# Side-chain swaps in a minibinder for an Apea-like HEPN domain-containing protein

The target, an Apea-like HEPN domain-containing protein from an unclassified Mesorhizobium: MQTAPPPTGLWKQTVKDYLVQRIEPRYLAPIADLTKLNRLRGEGFSVATIQCALIEFLAALRAGENYKYKNPDINNFEYKNSSKLFTEFLANQAPFSNTFTAAAAGDFYRDIRCGLLHEGQSKNGWLVKKGSRAGVVVDWGSPCILYWENLQDAITAYLKQYYRDLEIDQSLQSAFIRKYNHLSTNAI

The starting minibinder, 66 residues long: NKKLKEKYKKAMEEAIKTKTPEEARKLLEKYLAEIKKEFPELSDEQIQEAIDKGVKSQMLTKPQQQ

In silico complex, binder last:
């Protein structure tokens, strides 16, 4: 027996008070502060690292799945394979899907996400630059170039649409509730 | 802190099972008052935030019909 979906007004308040208030101070404001510092170098790697963490969280939030290292149970919406979650999100969700095929997202996961987290640098010669000509997020050349400012614009565009979709899309609402309840019950 | 985590998790799980947000709030106020007695380092602000989170979880999980 399915329960009735929460009313639209509850979802507007939920987006404002719980999701935006969490995303802004934990991810968006720190990224913005880093861009204002205008340090000599390294800030792009720091921004991209935070961006990858945010992307992975957004992918899990949209899927309503919770990371579990030992014995994840798919019937309980648990996952261990961060690569699959991350890459499918980028390949399938606008505006990221304008930049990423599944294969390209895999390269980005290996070379940027894993490189920055595990090696303190990109892998396979990727460059990390602030902004691009014509708003390109990734230049798929030799070398590949990540433009982190344009990636930030894509993340912001995704969030704006996700917030709107959450007010009406029952599948997304169910996924959010699974994630919200897991986070709330494990907050301490 | 394992004991705190277990008690907190149980309080939240029980709140989600209630039928109304008002019942969830009353239950959480009772559970978290007991938790604060055992763990006095928790601030009133932390307790109120926990109550608000648990009531929101209940509202999202078991929304009421008009």
């Amino acid at each position: 027996m399915q329960t009735a979906p929460p009313p639209t007004g509850l979802w507007k308040q939920t987006v404002k008070d719980y999701l935006v208030q969490r995303i802004e101070p934990r991810y968006l404001a720190p990224i913005a502060d880093l861009t204002k510092l205008n340090r000599l170098r390294g800030e792009g790697f720091s921004v991209a690292t935070i961006q990858c963490a945010l992307i992975e969280f957004l992918a899990a939030l949209r899927a309503g799945e919770n990371y579990k290292y030992k014995n994840p149970d798919i019937n309980n919406f648990e996952y261990k394979n961060s690569s699959k979650l991350f890459t499918e999100f980028l390949a399938n969700q606008a505006p990221f899907s304008n930049t990423f095929t599944a294969a390209a997202a895999g390269d980005f996961y290996r070379d940027i996400r894993c490189g920055l987290l595990h090696e303190g640098q990109s892998k396979n010669g990727w460059l990390v630059k602030k902004g691009s000509r014509a708003g390109v997020v990734v230049d798929w050349g030799s070398p590949c170039i990540l433009y982190w400012e344009n990636l930030q614009d894509a993340i912001t565009a995704y969030l704006k649409q996700y917030y709107r979709d959450l007010e009406i899309d029952q599948s997304l609402q169910s996924a959010f509730i699974r994630k919200y309840n897991h986070l709330s019950t494990n907050a301490i | 802190n394992k004991k705190l985590k277990e008690k907190y998790k149980k309080a939240m799980e029980e709140a989600i099972k209630t039928k109304t947000p008002e019942e969830a709030r009353k239950l959480l106020e009772k559970y978290l008052a007991e938790i604060k007695k055992e763990f006095p380092e928790l601030s009133d602000e932390q307790i109120q935030e926990a109550i608000d989170k648990g009531v929101k979880s209940q509202m999202l999980t078991k929304p009421q019909q008009q």

The site is mostly helical and draws on both ends of the target chain. Binder helix 1 lies along the target's C-terminal stretch, from N181 to I188. Binder helix 3 runs past target Y180, N181 and I177 toward the N-terminal L10, W11 and T14.

Nothing here is measured; every structure and outcome is a prediction. Each mutant is built from the working design, meaning the best so far, and compared with it.

## Helix 3 and its neighbouring helices

Does K53->L/P63->L give better predicted affinity than the starting design has? Yes, predicted affinity is better. Binder K53 only grazes target Y180, S184 and A187, whereas L53 rests against S184 and makes a backbone hydrogen bond to Y180. At binder position 63, contact shifts from target P5 and P6 to L10. Leucine offers nonpolar surface and suits a helix, but neither swap is tested alone. Both enter the working design.

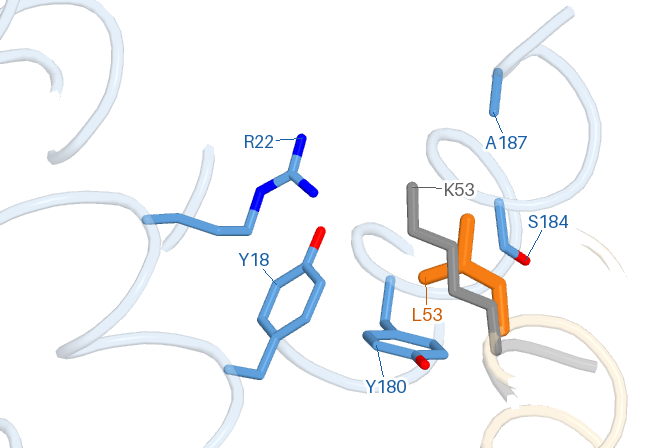
Binder K53->L, with the old side chain gray, the new one orange, and target Y18, R22, Y180, S184 and A187 blue. Each close-up shows one of several predicted models, with close polar atoms joined by dashes; the text goes by what most predictions agree on, which may be fewer bonds.

Is I16->N/R25->L predicted to be better, worse or a tie? Worse. Binder I16 leans on target N181, and asparagine gives that up. Binder M12 also loses target S184 and T185, and binder S57 its hydrogen bond to S184. Position 25, on helix 2, has no lasting target contact either way, so the swap at 16 is the likelier cause.

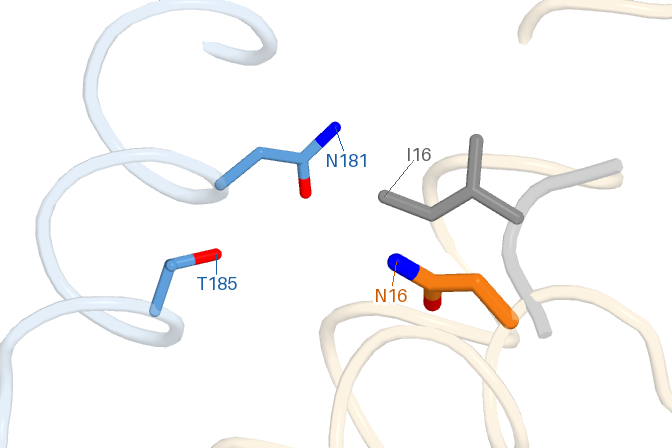
Binder I16->N beside target N181 and T185.

## Around target Y180 to I188

Is Y8->L predicted to bind more strongly? No, it is predicted to bind far more weakly. Binder Y8 hydrogen-bonds to the backbone of target S184 and lies against T185, A187 and I188. The mutant cannot be placed reliably on the target. Leucine presumably lacks the reach and flat surface to span this stretch.

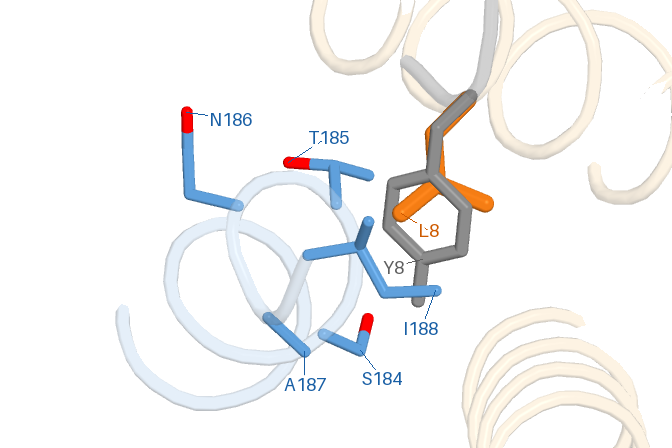
Binder Y8->L, laid onto the earlier design's pose, with target S184 through I188.

Can I order S57->R without expecting to lose binding? No, predicted binding drops sharply. Binder S57 nestles against target Y180 and hydrogen-bonds to N181 and S184. With arginine, no trustworthy bound arrangement emerges. A space that suits serine's short hydroxyl group probably cannot hold such a long, charged side chain.

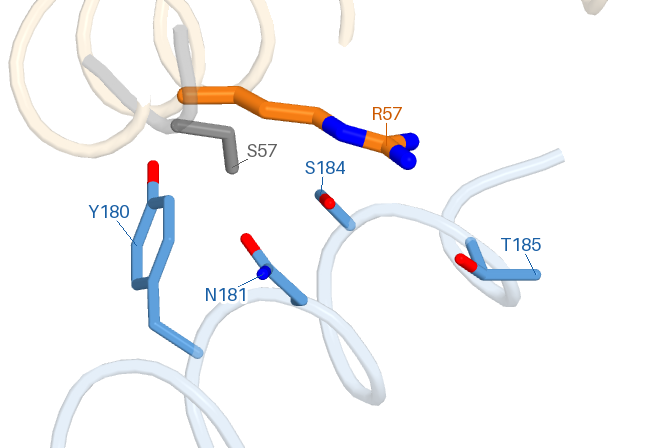
Binder S57->R among target Y180, N181, S184 and T185.

Does Y8->N/D52->F improve on the working design's computed affinity? No, computed affinity is far poorer. Binder D52 only brushes target Y180, while binder Y8 covers much of the target's tail. The mutant's position is uncertain, so its contacts cannot be read. Losing the tyrosine ring is a plausible cause, given Y8->L, though the phenylalanine may contribute.

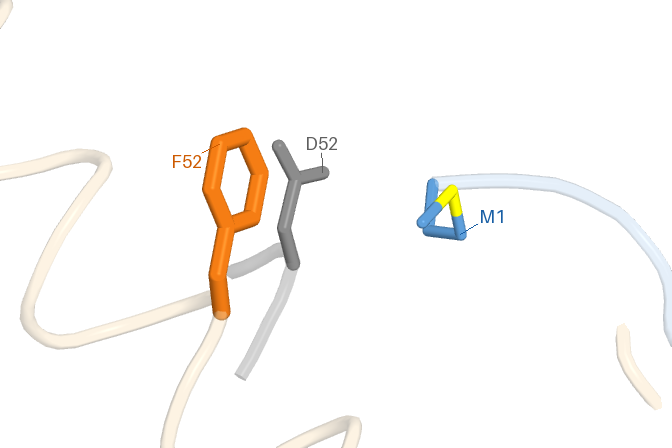
Binder D52->F, laid onto the earlier design's pose, with target M1.

Which tag fits the prediction for S57->H: better, worse or tie? Worse, by a wide margin. Histidine can form hydrogen bonds, as the serine does with target N181 and S184, yet the mutant finds no convincing fit. Together with the arginine result, this suggests that polarity cannot make up for extra bulk here.

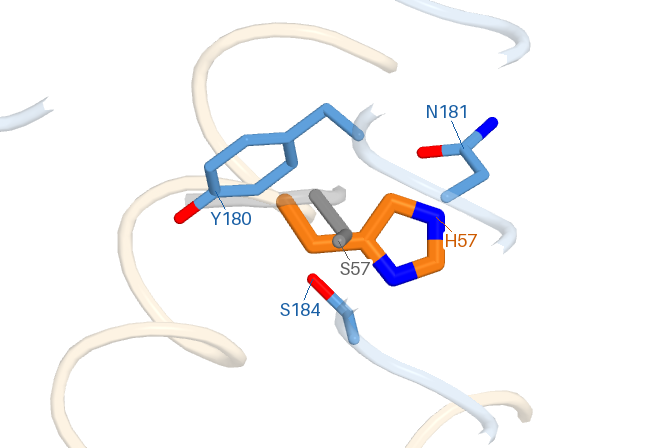
Binder S57->H near target Y180, N181 and S184.

## Helix 2 and the face toward target T14

Is E22->M predicted to bind more strongly? No, it appears comparable. Neither glutamate nor methionine at this helix 2 position keeps hold of the target. Binder K5 picks up contact with target I188, without evident benefit, and the working design keeps E22.

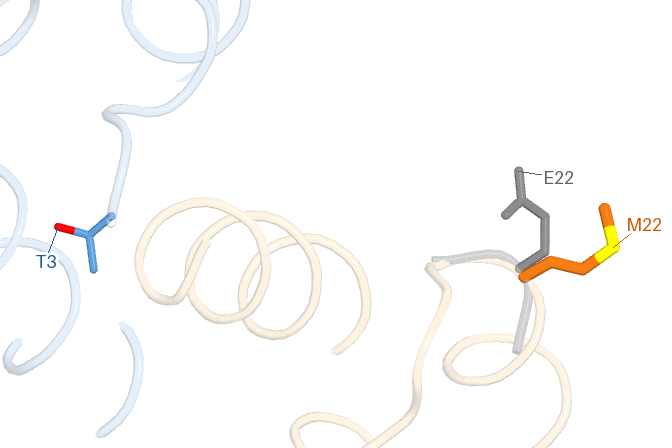
Binder E22->M with target T3.

Can I order K56->R without worrying about predicted binding? Yes, binding is expected to improve. In the working design, binder K56 touches only target Y180. Arginine keeps that contact, lies against and hydrogen-bonds to target T14, and forms a salt bridge with D17. Its longer reach and broad guanidinium group probably help it span the two target helices. R56 joins the working design.

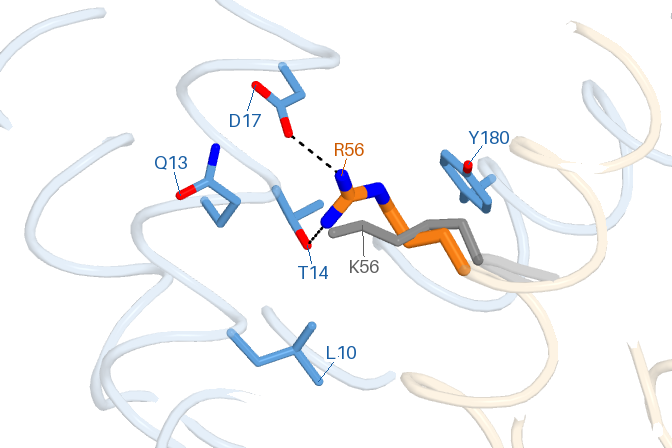
Binder K56->R with target L10, Q13, T14, D17 and Y180.

## The target's tail and the binder's periphery

Does L4->A give better modelled affinity than the working design has? No, modelled affinity is much poorer. Binder L4 sits against I188, the target's last residue, which alanine can scarcely reach. Binder K5 gains contact with that isoleucine, but apparently cannot replace the leucine's hydrophobic cover.

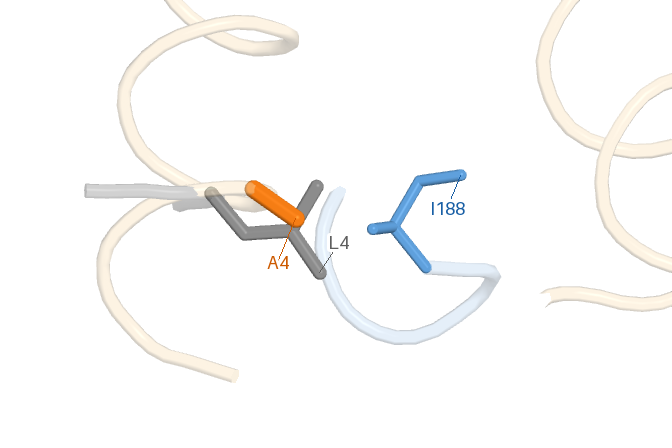
Binder L4->A beside target I188, with the old binder laid onto the new pose.

Does E22->Q come out better, worse or tied in the prediction? Tied. Neither side chain engages the target in any lasting way, so the charge here seems unimportant, as the methionine mutant also suggests. The swap is not kept.

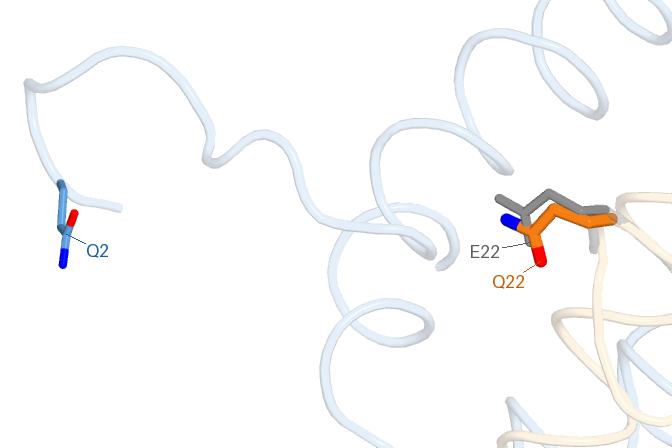
Binder E22->Q with target Q2.

Is Y8->R expected to bind more strongly? No, its predicted binding is far weaker. Arginine preserves the hydrogen bond to the target's S184 backbone and still meets I188, but loses T185 and A187. Binder M12 and S57 also let go of target S184, and binder I16 of target N181. The hydrogen bond alone is thus not enough, which points to the ring's shape as the important feature.

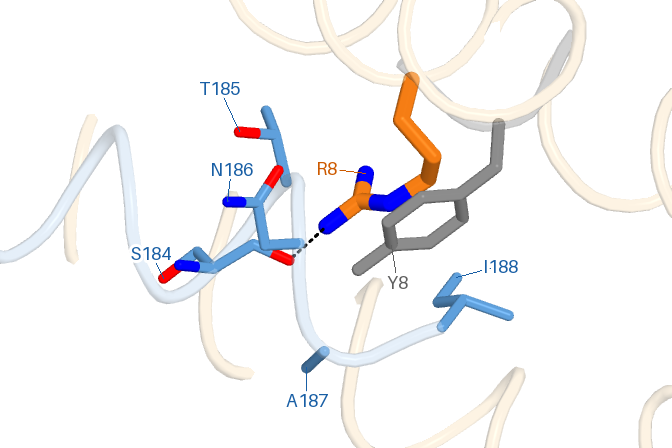
Binder Y8->R alongside target S184 through I188.

## The middle of the interface

Can I order L53->Y and expect to keep binding? Yes, predicted binding holds steady. Tyrosine retains the backbone hydrogen bond to target Y180, settles against Y180 and S184, and hydrogen-bonds to R22. Meanwhile, binder Y8 loses its bond to target S184 and its contact with A187, and binder M12 leaves target T185. Gains and losses seem to cancel, and L53 stays.

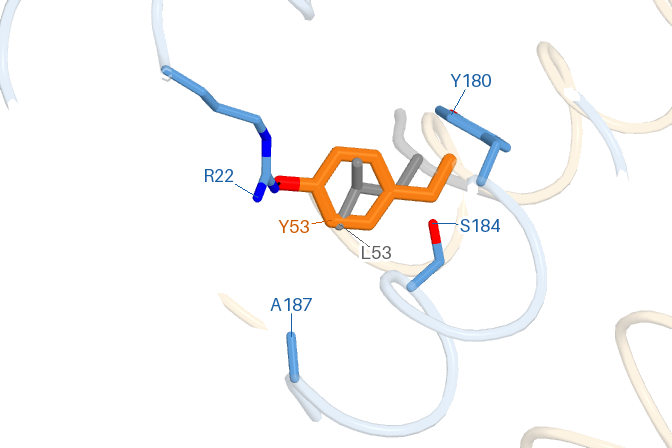
Binder L53->Y with target R22, Y180, S184 and A187.

Does R25->T/S57->N raise predicted affinity? No, predicted affinity is far poorer. Binder R25 has no regular partner on the target, whereas binder S57 hydrogen-bonds to target N181 and S184. The mutant yields no dependable complex. Even asparagine may be too large at 57, in line with arginine and histidine, although an effect of T25 on the binder's fold cannot be excluded.

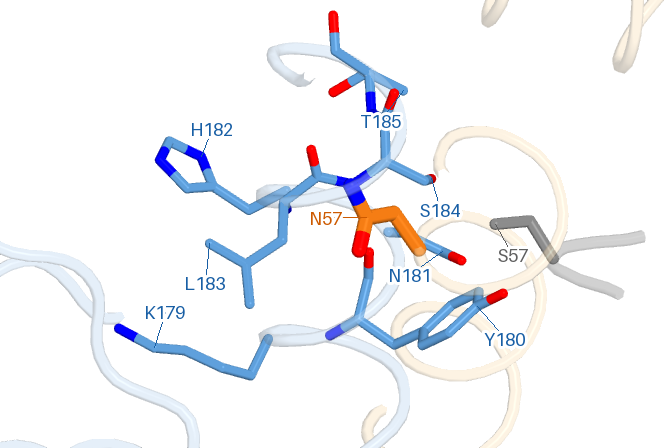
Binder S57->N, laid onto the earlier design's pose, with target K179 through T185.

Is the forecast for E13->P better, worse or a tie? Much worse. Binder E13 only skims target T185, so lost contact hardly explains why the mutant has no reliable placement. Proline lacks the backbone NH that a helix needs, and it probably distorts helix 1, which carries L4, Y8 and M12.

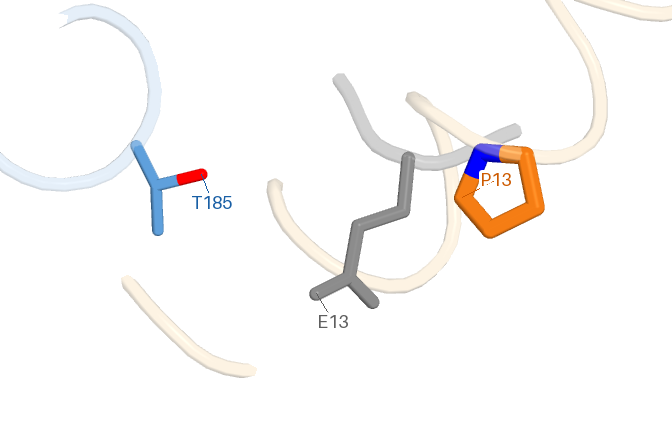
Binder E13->P near target T185.

Is R56->L/L63->I predicted to bind more strongly? No, the model has it binding far more weakly. Binder L56 touches target T14, Y18 and Y180 but loses the hydrogen bond to T14 and the salt bridge with D17. Binder I63 keeps target L10 and drops P7. Binder L53 and S57 lose their links to target Y180, while L53 gains target S184 and binder E49 pairs with target R26. The lost polar contacts at 56 may matter most, but the swaps are not separated.

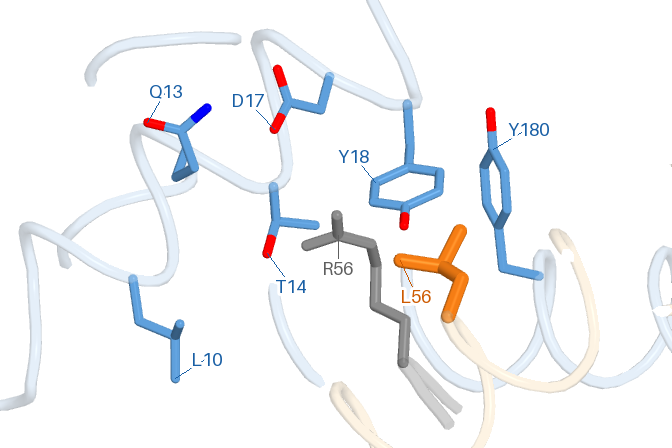
Binder R56->L with target L10, Q13, T14, D17, Y18 and Y180.

## The two ends of the site

Can I order Y8->I without a predicted loss of binding? No, binding is expected to fall steeply. The tyrosine's spread across target S184, T185, A187 and I188 gives way to an ill-defined complex. As with leucine, hydrophobic character alone seems no substitute for the aromatic ring.

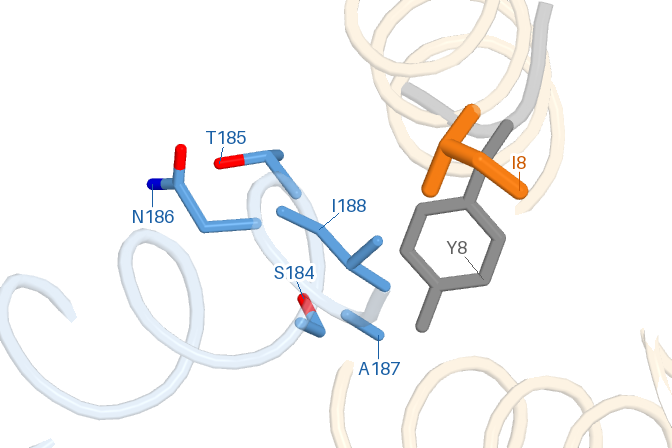
Binder Y8->I, laid onto the earlier design's pose, with target S184 through I188.

Does L63->R give better computed affinity than the working design has? No, computed affinity is about equal. Arginine loses target P7 but still lies against L10, probably through its aliphatic stem. Binder L53 gains target S184, while helix 1 sheds contacts with target N181, T185 and A187. The position seems fairly tolerant, and L63 stays.

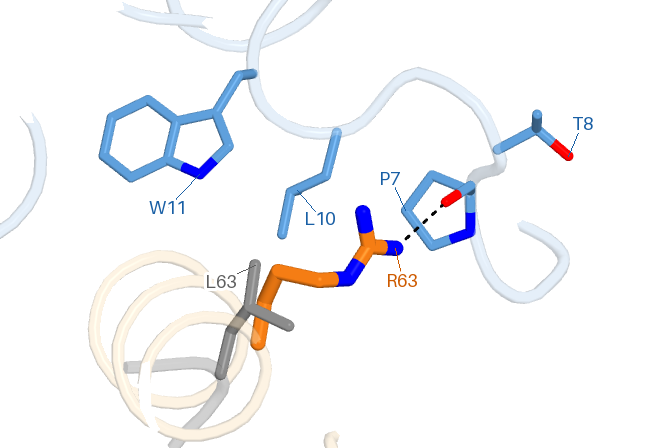
Binder L63->R near target P7, T8, L10 and W11.

How should the prediction for Q64->L be tagged: better, worse or tie? Far better. Binder Q64 hydrogen-bonds to target S174 and touches I177. Leucine gives up the bond, keeps contact with both residues, and adds target Q170 and Q173. Burying nonpolar surface along this helix plausibly outweighs the lost bond. Helix 1 adjusts too: binder K5 meets target N186, binder K9 replaces M12 against target T185, and binder Y8 leaves target A187 and trades its S184 hydrogen bond for packing. L64 is kept.

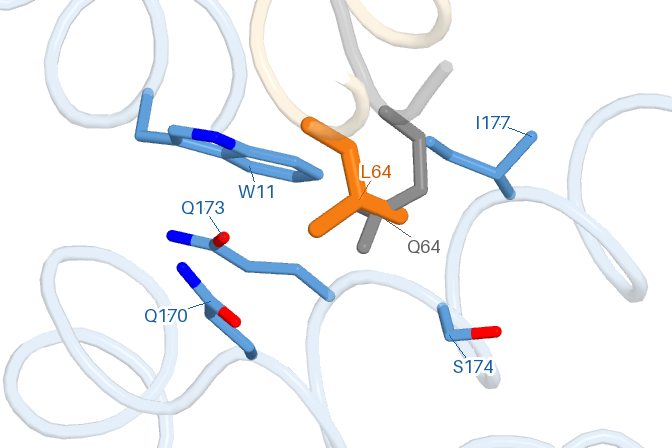
Binder Q64->L with target W11, Q170, Q173, S174 and I177.

## The whole interface

The best design carries K53->L/K56->R/P63->L/Q64->L and is predicted to bind far better than the starting one.

Its sequence: NKKLKEKYKKAMEEAIKTKTPEEARKLLEKYLAEIKKEFPELSDEQIQEAIDLGVRSQMLTKLLQQ

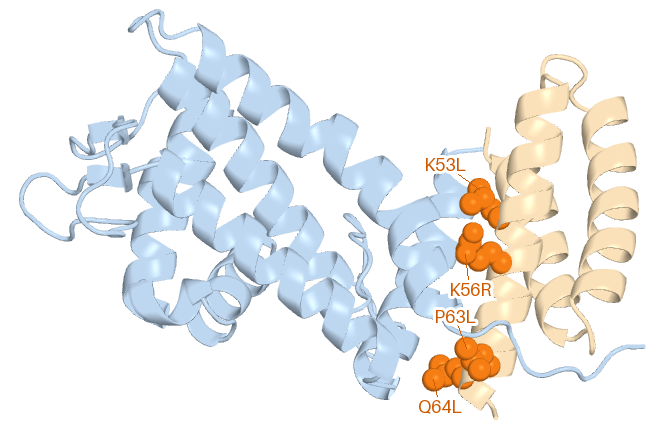
The final complex, with the target pale blue, the binder pale orange, and side chains that differ from the start as orange spheres.

On binder helix 1, the predictions favor leucine at 4 to cover target I188 and tyrosine at 8 to lie across the target's tail. The tyrosine's packing appears to matter more than its hydrogen bond, which the best design lacks. Binder M12 adds nonpolar contact with target N181 and S184.

On binder helix 3, they favor a small serine at 57, bonded to target N181, and arginine at 56, reaching target T14 and Y180, although its salt bridge with D17 is absent from the final model. Leucine at 64 is clearly preferred over glutamine. Leucines at 53 and 63 help as a pair, and tyrosine at 53 or arginine at 63 does about as well. Binder M59 and L60, never varied, cover target L10, with L60 also reaching W11, F176 and I177.

The predictions give no reason to alter binder position 22. They argue against shrinking L4, replacing Y8 with a nonaromatic residue, enlarging S57 or putting proline within helix 1, and, less certainly, against making 16 polar or 56 nonpolar.